# Reading a binder surface on an SH3 domain

How does a small protein hold a surface that is greasy and charged at once? Broad aromatic rings reward close packing, but acidic side chains sit among them, and a purely oily binder would leave those acids without partners. A good design has to serve both, residue by residue.

The target is a variant SH3 domain-containing protein from Rubritalea. SH3 domains are best known for binding proline-rich peptides. The binder here is a minibinder of 83 residues. Its structures, like every verdict below, are computed: "better" and "worse" describe predicted interface quality, and no experiment stands behind them.

Target sequence: MQYEATSDYEVIDRNPLAIKAGDTVKVGRRDEGWDGWVWVSTEDGRGSYVPEELLAEKHAEMGSDVAVTGEFTAKDLSIIKGEVVDCLKEVKGWLWCRNGSGVEGWLPAYLMRAL

Starting binder sequence: PERTFRVRLAAPDASGRRPEYELSESFLTPEALQKGEVPLLSDPVFAALKKALQIKDVREAVADGTLPPDAPRIGVVIEPVEQ

Computed backbone of the complex, before any changes:
């Protein structure tokens, strides 16, 4: 499904969190404004919200260590206003997209208009 | 001198708390946020702030001293602090 960017979105984080099945993460806070996502951190000090279904124990308490059941990266996608991208999946207000150069990453659905 | 902004997550955590920071506008640039990378890697407020500042309209509103349009839609509120 194609989307058009309504504003520029320029990636700042050049070293986003990346995790895979079998990794262990530390569960952080859950926020009412981030429904369907949970904060996690890795031993290297990186952190991100991740889909809560990714965790083996999606209701685990803050501070506990939990196994990851799948692959996830917090890599965002830079885009300019008016650019059209393909949306490959959606998770609770965020779109995983691919641009015309084949680069993939997350975009906030709020900035995107379905075509 | 520099404008100050109040930054917090848009909603409370499970215990009803909303951590809040007052940051000078010079701290609200991509370069400044990357320079303080340890707090940004481990703090959801700063992680959300970084994502908000990836949006051009938000950066322009901060630079102009105006309220950011709809920045709360990605989970963070950025408000100017009046003197």
């Amino acid at each position: 499904m194609q989307y058009e960017a309504t504003s520029d979105y320029e990636v700042i984080d050049r070293n986003p969190l990346a995790i895979k099945a079998g990794d262990t993460v530390k569960v952080g806070r859950r926020d009412e404004g981030w429904d369907g996502w949970v904060w996690v951190s890795t031993e290297d000090g990186r952190g991100s919200y991740v889909p809560e279904e990714l965790l083996a124990e999606k209701h685990a308490e803050m501070g506990s260590d939990v196994a990851v059941t799948g692959e996830f990266t917090a890599k965002d996608l830079s885009i300019i206003k008016g650019e059209v991208v393909d949306c490959l999946k959606e998770v609770k207000g965020w779109l995983w997209c691919r641009n015309g150069s084949g680069v993939e990453g997350w975009l906030p659905a709020y900035l995107m208009r379905a075509l | 001198p520099e404008r100050t902004f109040r930054v917090r997550l848009a909603a409370p955590d499970a215990s009803g708390r909303r951590p809040e920071y007052e940051l000078s506008e010079s701290f609200l640039t991509p370069e400044a946020l990357q320079k303080g990378e340890v707090p940004l890697l481990s703090d959801p407020v700063f992680a959300a702030l970084k994502k908000a500042l990836q949006i051009k309209d938000v950066r322009e509103a901060v630079a102009d001293g105006t309220l950011p349009p709809d920045a709360p839609r990605i989970g963070v509120v950025i408000e100017p602090v009046e003197q």

On the target, the rings are Y9, W34, W39, Y49, W94 and Y110. The acids include D8, E10, D31, E32 and D76, with the basic R29 nearby. Each variant below changes the parent sequence, meaning the best design so far.

## Where helix 2 meets helix 3

What happens when binder Q54->L, near the end of helix 2, is combined with P19->Q in a loop? The variant is predicted to be severely harmful, so the parent sequence stays. In the parent, Q54 hydrogen-bonds to the target's Y9 and D76 and to the backbone of I12, while P19 only grazes R29. The model finds no dependable placement for the variant, so its new contacts can't be read. Leucine cannot hydrogen-bond through its side chain, which may be the reason.

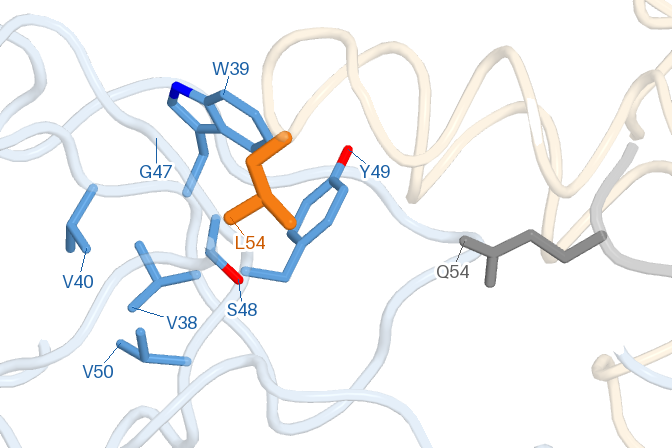
Binder Q54->L near the target's W39, G47 and Y49, with the old side chain in gray, the new one in orange and target residues in blue. These views use one predicted model apiece and draw its polar contacts as dashes; only those that persist from model to model count as bonds in the text.

At the start of helix 3, how do the substitutions K56->H and D57->N fare together? They are predicted to diminish binding strongly, and the parent sequence is kept. Binder K56 packs against the target's D8 and also pairs with it backbone to backbone; D57 lies close to S7 without much contact. Histidine is shorter than lysine and mostly uncharged, so it may suit an acidic neighbor less well, though the two substitutions can't be separated.

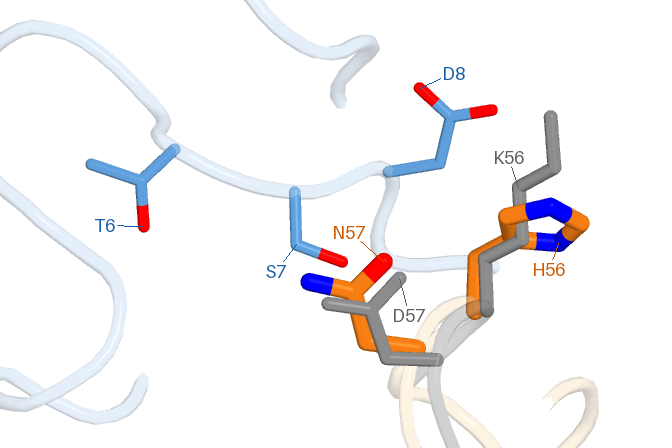
Binder K56->H and D57->N beside the target's T6, S7 and D8.

Could Q34->R in helix 1 and I55->P in the loop after helix 2 work as a pair? This variant is predicted to be badly damaging and is set aside. Binder Q34 packs on the target's I12 and hydrogen-bonds to its backbone, while I55 packs on Y9, Y110 and L111. Proline is smaller than isoleucine, so some of that greasy packing may be lost. Which substitution matters more is unknown.

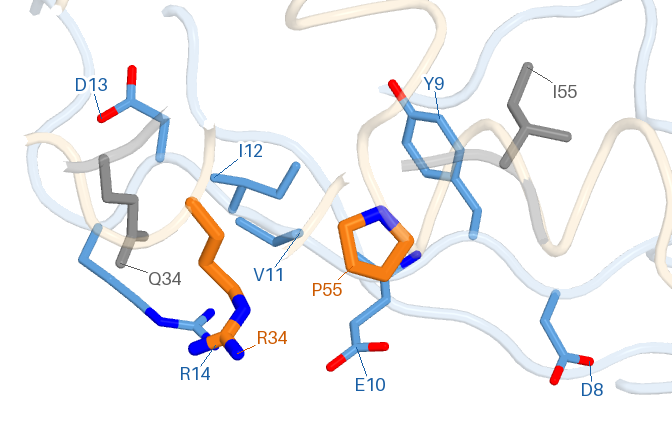
Binder I55->P and Q34->R near the target's Y9, I12 and neighboring residues.

Now four substitutions at once: A11->L in the first loop, D57->E and R59->L in helix 3, and D70->F in a late loop. Does the binder accept them? The set is predicted to be severely damaging, and the parent sequence remains. Binder A11 packs on the target's E32, R59 forms a salt bridge with E10, and D57 and D70 make only slight contact. Leucine has no charge to offer E10, a likely loss, but the other three changes may contribute.

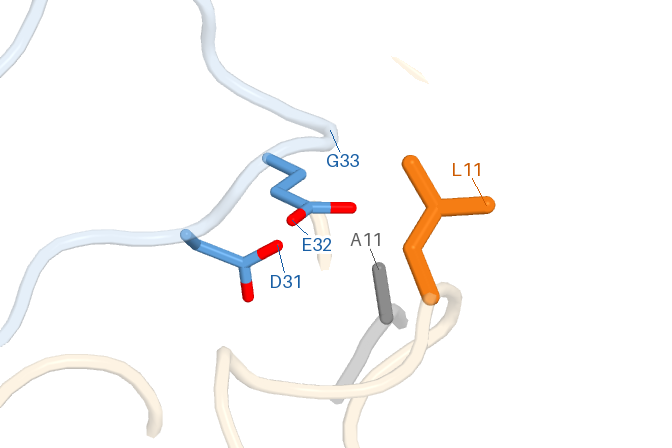
Binder A11->L near the target's D31, E32 and G33.

## The first loop and helix 1

What do P1->Q and A10->P do, both in loop positions with no steady contact with the target? Together they are predicted to be clearly helpful, and this variant becomes the new parent sequence. Neither new residue touches the target steadily either. The changes appear elsewhere: binder D57 gains hydrogen bonds to the target's S7 through both its backbone and its side chain, while A14 loses a backbone pairing with R30. The contacts don't show how the substitutions bring this about.

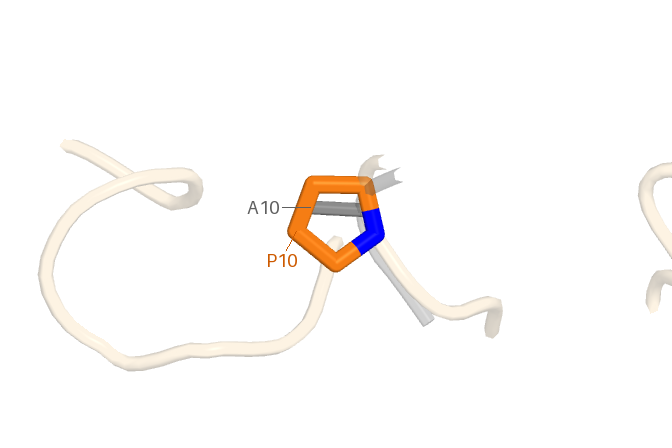
Binder A10->P, with no target residue close enough to be drawn.

With that parent, what follows from D13->S in the first loop, P30->I in helix 1, K50->H in helix 2 and R59->Y in helix 3? The variant is predicted to diminish binding severely, so it is not carried forward. Binder P30 and K50 both pack on the target's I12, D13 brushes R29 and E32, and R59 bridges to E10. Tyrosine, being uncharged, can't keep that salt bridge. This may matter, but four changes share the result.

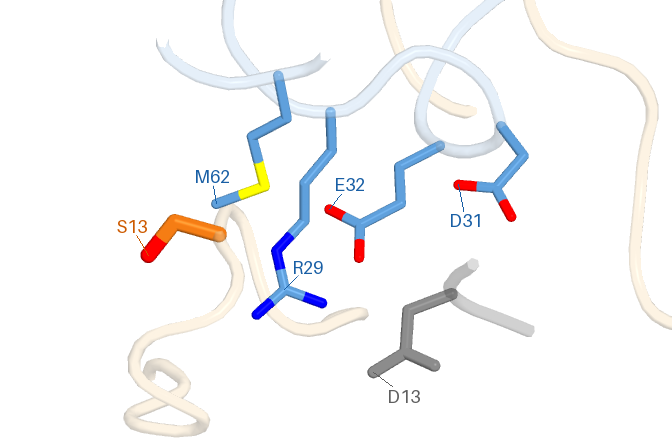
Binder D13->S near the target's R29, D31, E32 and M62.

Consider P12->D in the first loop, Q34->E in helix 1, D57->A in helix 3 and R73->F in a late loop. Is this a workable set? It is predicted to be severely harmful, and the parent sequence holds its place. Binder Q34 packs on the target's I12, R73 packs on Y110, and P12 has no steady partner. D57 hydrogen-bonds to S7, and alanine can't preserve the side-chain part of that link. This is one plausible cause among several.

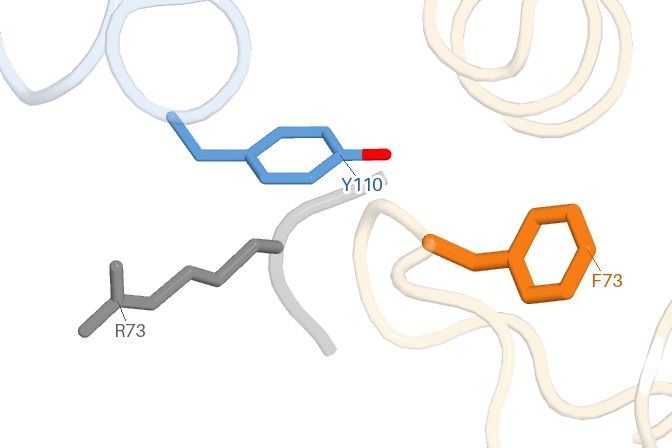
Binder R73->F beside the target's Y110.

## Helix 2 beside the tryptophans

Would a greasy side chain suit the middle of helix 2, with K51->L, while P69->I changes a distant loop? The pair is predicted to be strongly damaging, leaving the parent sequence in place. Binder K51 packs on the target's W34 and W94 and forms a salt bridge with D76; P69 touches nothing steadily. Leucine could still pack on rings, but it has no charge for D76, which may explain the drop.

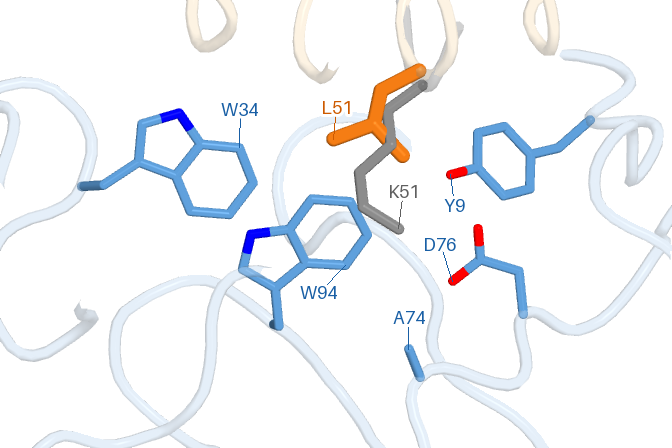
Binder K51->L near the target's Y9, W34, D76 and W94.

How much side chain does position 54 need? One variant pairs Q54->G with I74->L in a late loop. It is predicted to be severely harmful and goes no further. Glycine has no side chain, so the links from binder Q54 to the target's Y9, D76 and the backbone of I12 cannot survive. I74 packs on Y110, and leucine is similarly greasy, so the loss at 54 looks the likelier cause, though it is not isolated.

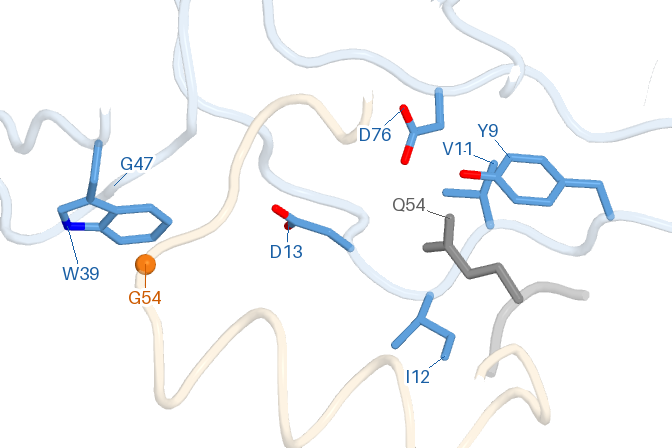
Binder Q54->G near the target's Y9, I12, D76 and neighboring residues.

What if binder K51 becomes histidine instead, K51->H, with P69->E alongside? This variant is predicted to be tolerated, about level with the parent sequence, which is retained. H51 still packs on the target's W34 and W94, and it trades the salt bridge with D76 for hydrogen bonds to D76 and Y9. E69 gains no steady contact. Nearby, binder K50 picks up a salt bridge with the target's D13, while D57 loses its side-chain bond to S7. Histidine is both aromatic and polar, which may be why it can serve the rings and the acid together.

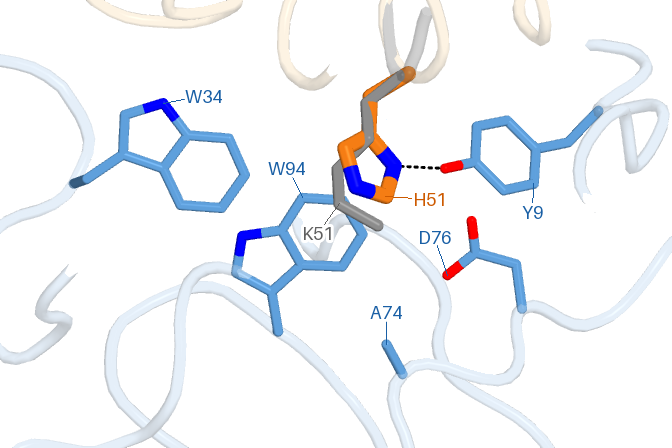
Binder K51->H near the target's Y9, W34, D76 and W94.

Do larger or reshaped side chains help when spread across the binder, as L9->R and A14->Y in the first loop, L33->I in helix 1 and I55->W after helix 2? The combination is predicted to diminish binding strongly, so the parent sequence stands. Binder L33 packs on the target's I12 and I55 on Y9; L9 just reaches Y49, and A14 has no steady contact. Tryptophan is much bulkier than isoleucine and may not fit at 55, but any of the four could be responsible.

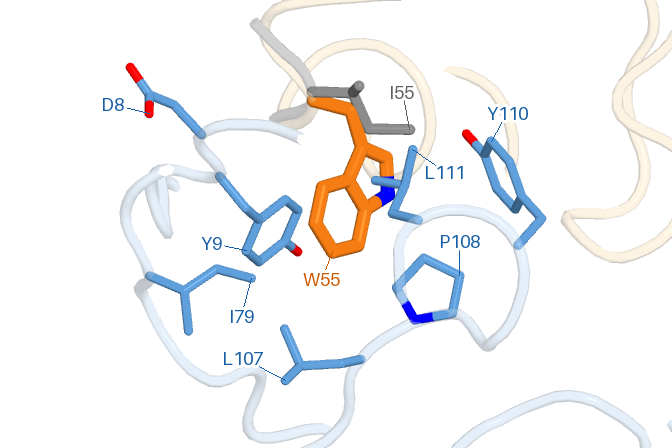
Binder I55->W near the target's Y9, Y110, L111 and neighboring residues.

Can arginine stand in for lysine at 51? Here K51->R comes with L9->Y in the first loop, D57->A in helix 3 and D70->Q in a late loop. The variant is predicted to be severely damaging and is not adopted. Arginine keeps the positive charge that faces the target's D76, so lost charge can't be the explanation at this position. D57->A does remove a side-chain hydrogen bond to S7, which may contribute. The effect of arginine alone remains open.

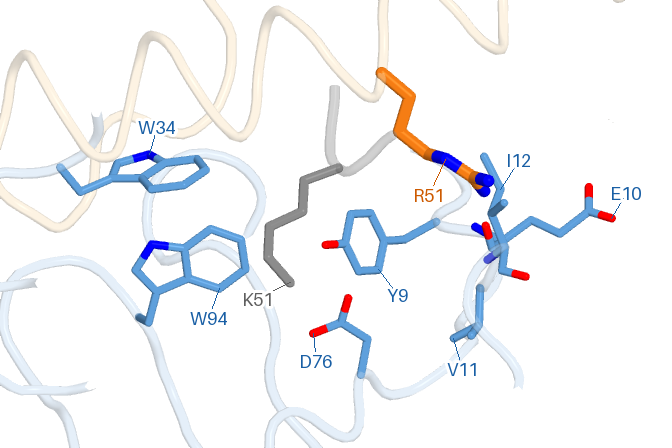
Binder K51->R near the target's Y9, W34, D76 and W94.

What does a broadly greasy set do: D43->F just before helix 2, K51->I and Q54->F within it, and R73->L in a late loop? It is predicted to be severely harmful, and the parent sequence is kept. Binder D43 packs on the target's W39 and R73 on Y110, while K51 and Q54 supply polar links to D76, and Q54 also to Y9. Neither isoleucine nor phenylalanine can replace those links, a probable part of the problem.

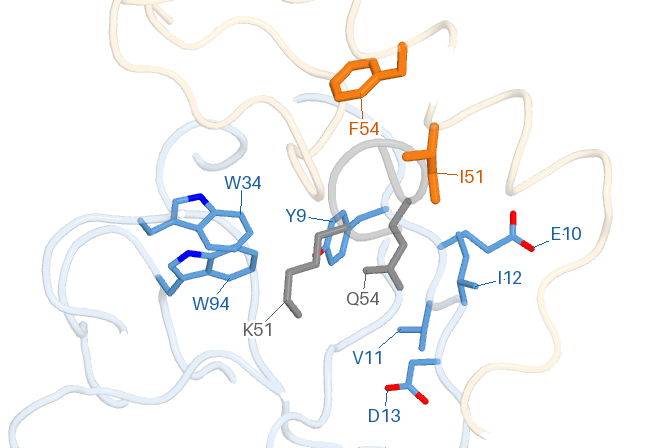
Binder Q54->F and K51->I near the target's Y9, I12, W34 and W94.

## From the first loop to the last

Back in the first loop, how does D13->P behave beside L33->Y in helix 1? The pair is predicted to be strongly damaging, so nothing changes in the parent sequence. Binder L33 packs on the target's I12, and D13 only skims R29 and E32. Tyrosine is larger and more polar than leucine, which may disturb the packing, but the contacts don't settle which change matters.

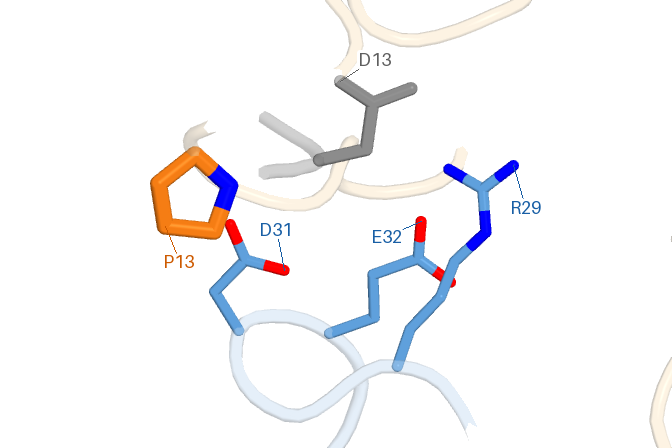
Binder D13->P near the target's R29, D31 and E32.

Is there room for a ring at the start of helix 2, with P44->Y, when K56->M is made in helix 3? The variant is predicted to diminish binding severely and is dropped. Binder P44 packs on the target's W39 and makes a backbone hydrogen bond to Y49; K56 packs on D8. Tyrosine is far larger than proline and could crowd this spot, while methionine gives up lysine's charge near D8. Either or both may count.

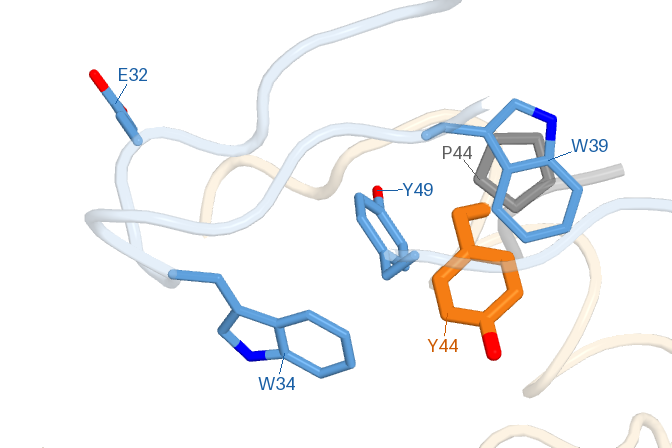
Binder P44->Y near the target's E32, W34, W39 and Y49.

If rings like rings, does phenylalanine suit position 51? K51->F is tried with P30->M in helix 1, K56->H in helix 3 and R73->N in a late loop. The result is predicted to be severely harmful, and the parent sequence continues. Phenylalanine is aromatic but cannot form binder K51's salt bridge with the target's D76, a plausible weakness. P30's packing on I12, K56's on D8 and R73's on Y110 are disturbed too, so blame stays shared.

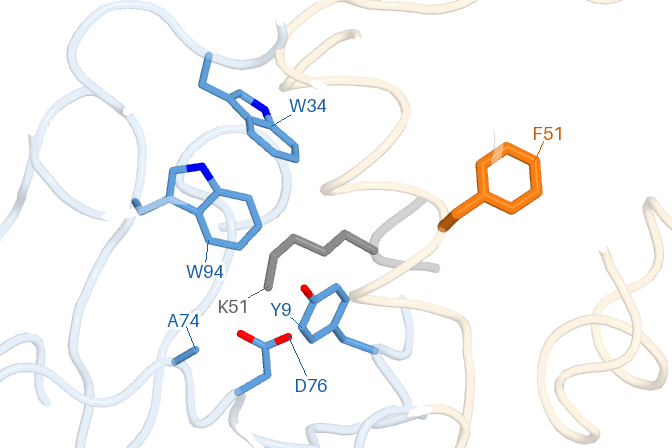
Binder K51->F near the target's Y9, W34, D76 and W94.

And phenylalanine at 54, with only A11->R in the first loop for company? This variant is predicted to be strongly damaging, and the parent sequence is unchanged. Binder A11 has no steady contact in this parent, whereas Q54 hydrogen-bonds to the target's Y9, D76 and the backbone of I12. Phenylalanine's side chain can make none of those bonds, which is the likelier reason, though arginine at 11 isn't cleared.

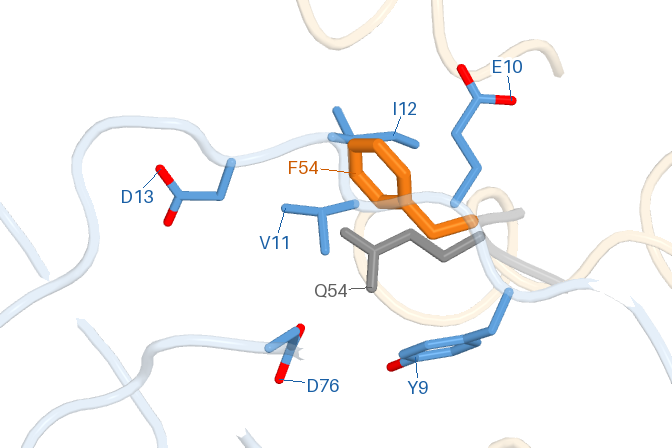
Binder Q54->F near the target's Y9, I12, D76 and neighboring residues.

What, finally, of P10->L in the first loop, K35->R in helix 1, D70->Y in a late loop and E82->P near the end of the chain? The set is predicted to boost binding clearly, and it becomes the parent sequence. None of the four original residues has a steady contact. Now L10 packs on the target's E32 and G33, and Y70 packs on Y110 and L111; R35 and P82 still touch nothing steadily. Binder P44 also gains packing on R29, while D43 loses W39. The larger side chains at 10 and 70 probably help by adding surface, but no variant tests them separately.

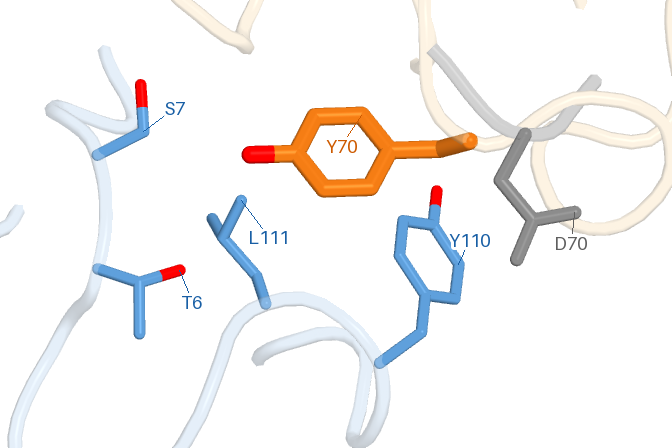
Binder D70->Y near the target's T6, S7, Y110 and L111.

This last variant is the best design overall, predicted to be far better than the starting binder.

Final binder sequence: QERTFRVRLLAPDASGRRPEYELSESFLTPEALQRGEVPLLSDPVFAALKKALQIKDVREAVADGTLPPYAPRIGVVIEPVPQ

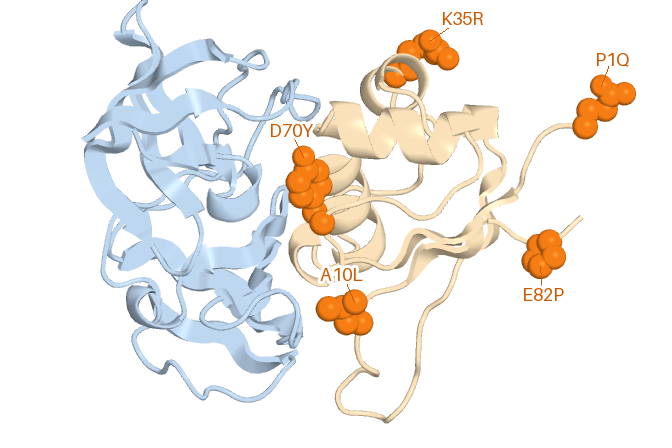
The whole final complex, with the target in pale blue, the binder in pale orange and the side chains that differ from the start as orange spheres.

## What this target wants from a binder

The predictions favor a binder that treats helix 2 as its center. Position 54 carries the clearest lesson: glutamine reaches the target's Y9, D76 and the backbone of I12, and leucine, glycine and phenylalanine all appear only in variants predicted to be much worse. Each had company, yet the repetition points to a polar side chain that can hydrogen-bond.

Position 51 needs to satisfy W34, W94 and D76 together. Lysine does so, and histidine is tolerated in the one pairing tried. Leucine, isoleucine and phenylalanine come with large predicted losses, so purely greasy choices are best avoided. Arginine also appears in a failed variant, but three other changes cloud that result.

Around this center, the predictions favor keeping K56 beside D8, D57 beside S7 and R59 paired with E10. They also favor modest greasy residues: I55 against Y9, Y110 and L111, L33 against I12, and P44 against W39. Every replacement tried at these positions belongs to a variant predicted to be much worse, though none was tested alone.

At the edges there is room to add contact. Leucine at 10 and tyrosine at 70 join the best design, packing near E32 and Y110. An aromatic ring at 70 is no guarantee, since phenylalanine there sits in a failed set of four. The advice the predictions support is to add surface where the binder has no steady contact, and to leave the polar links of helices 2 and 3 in place.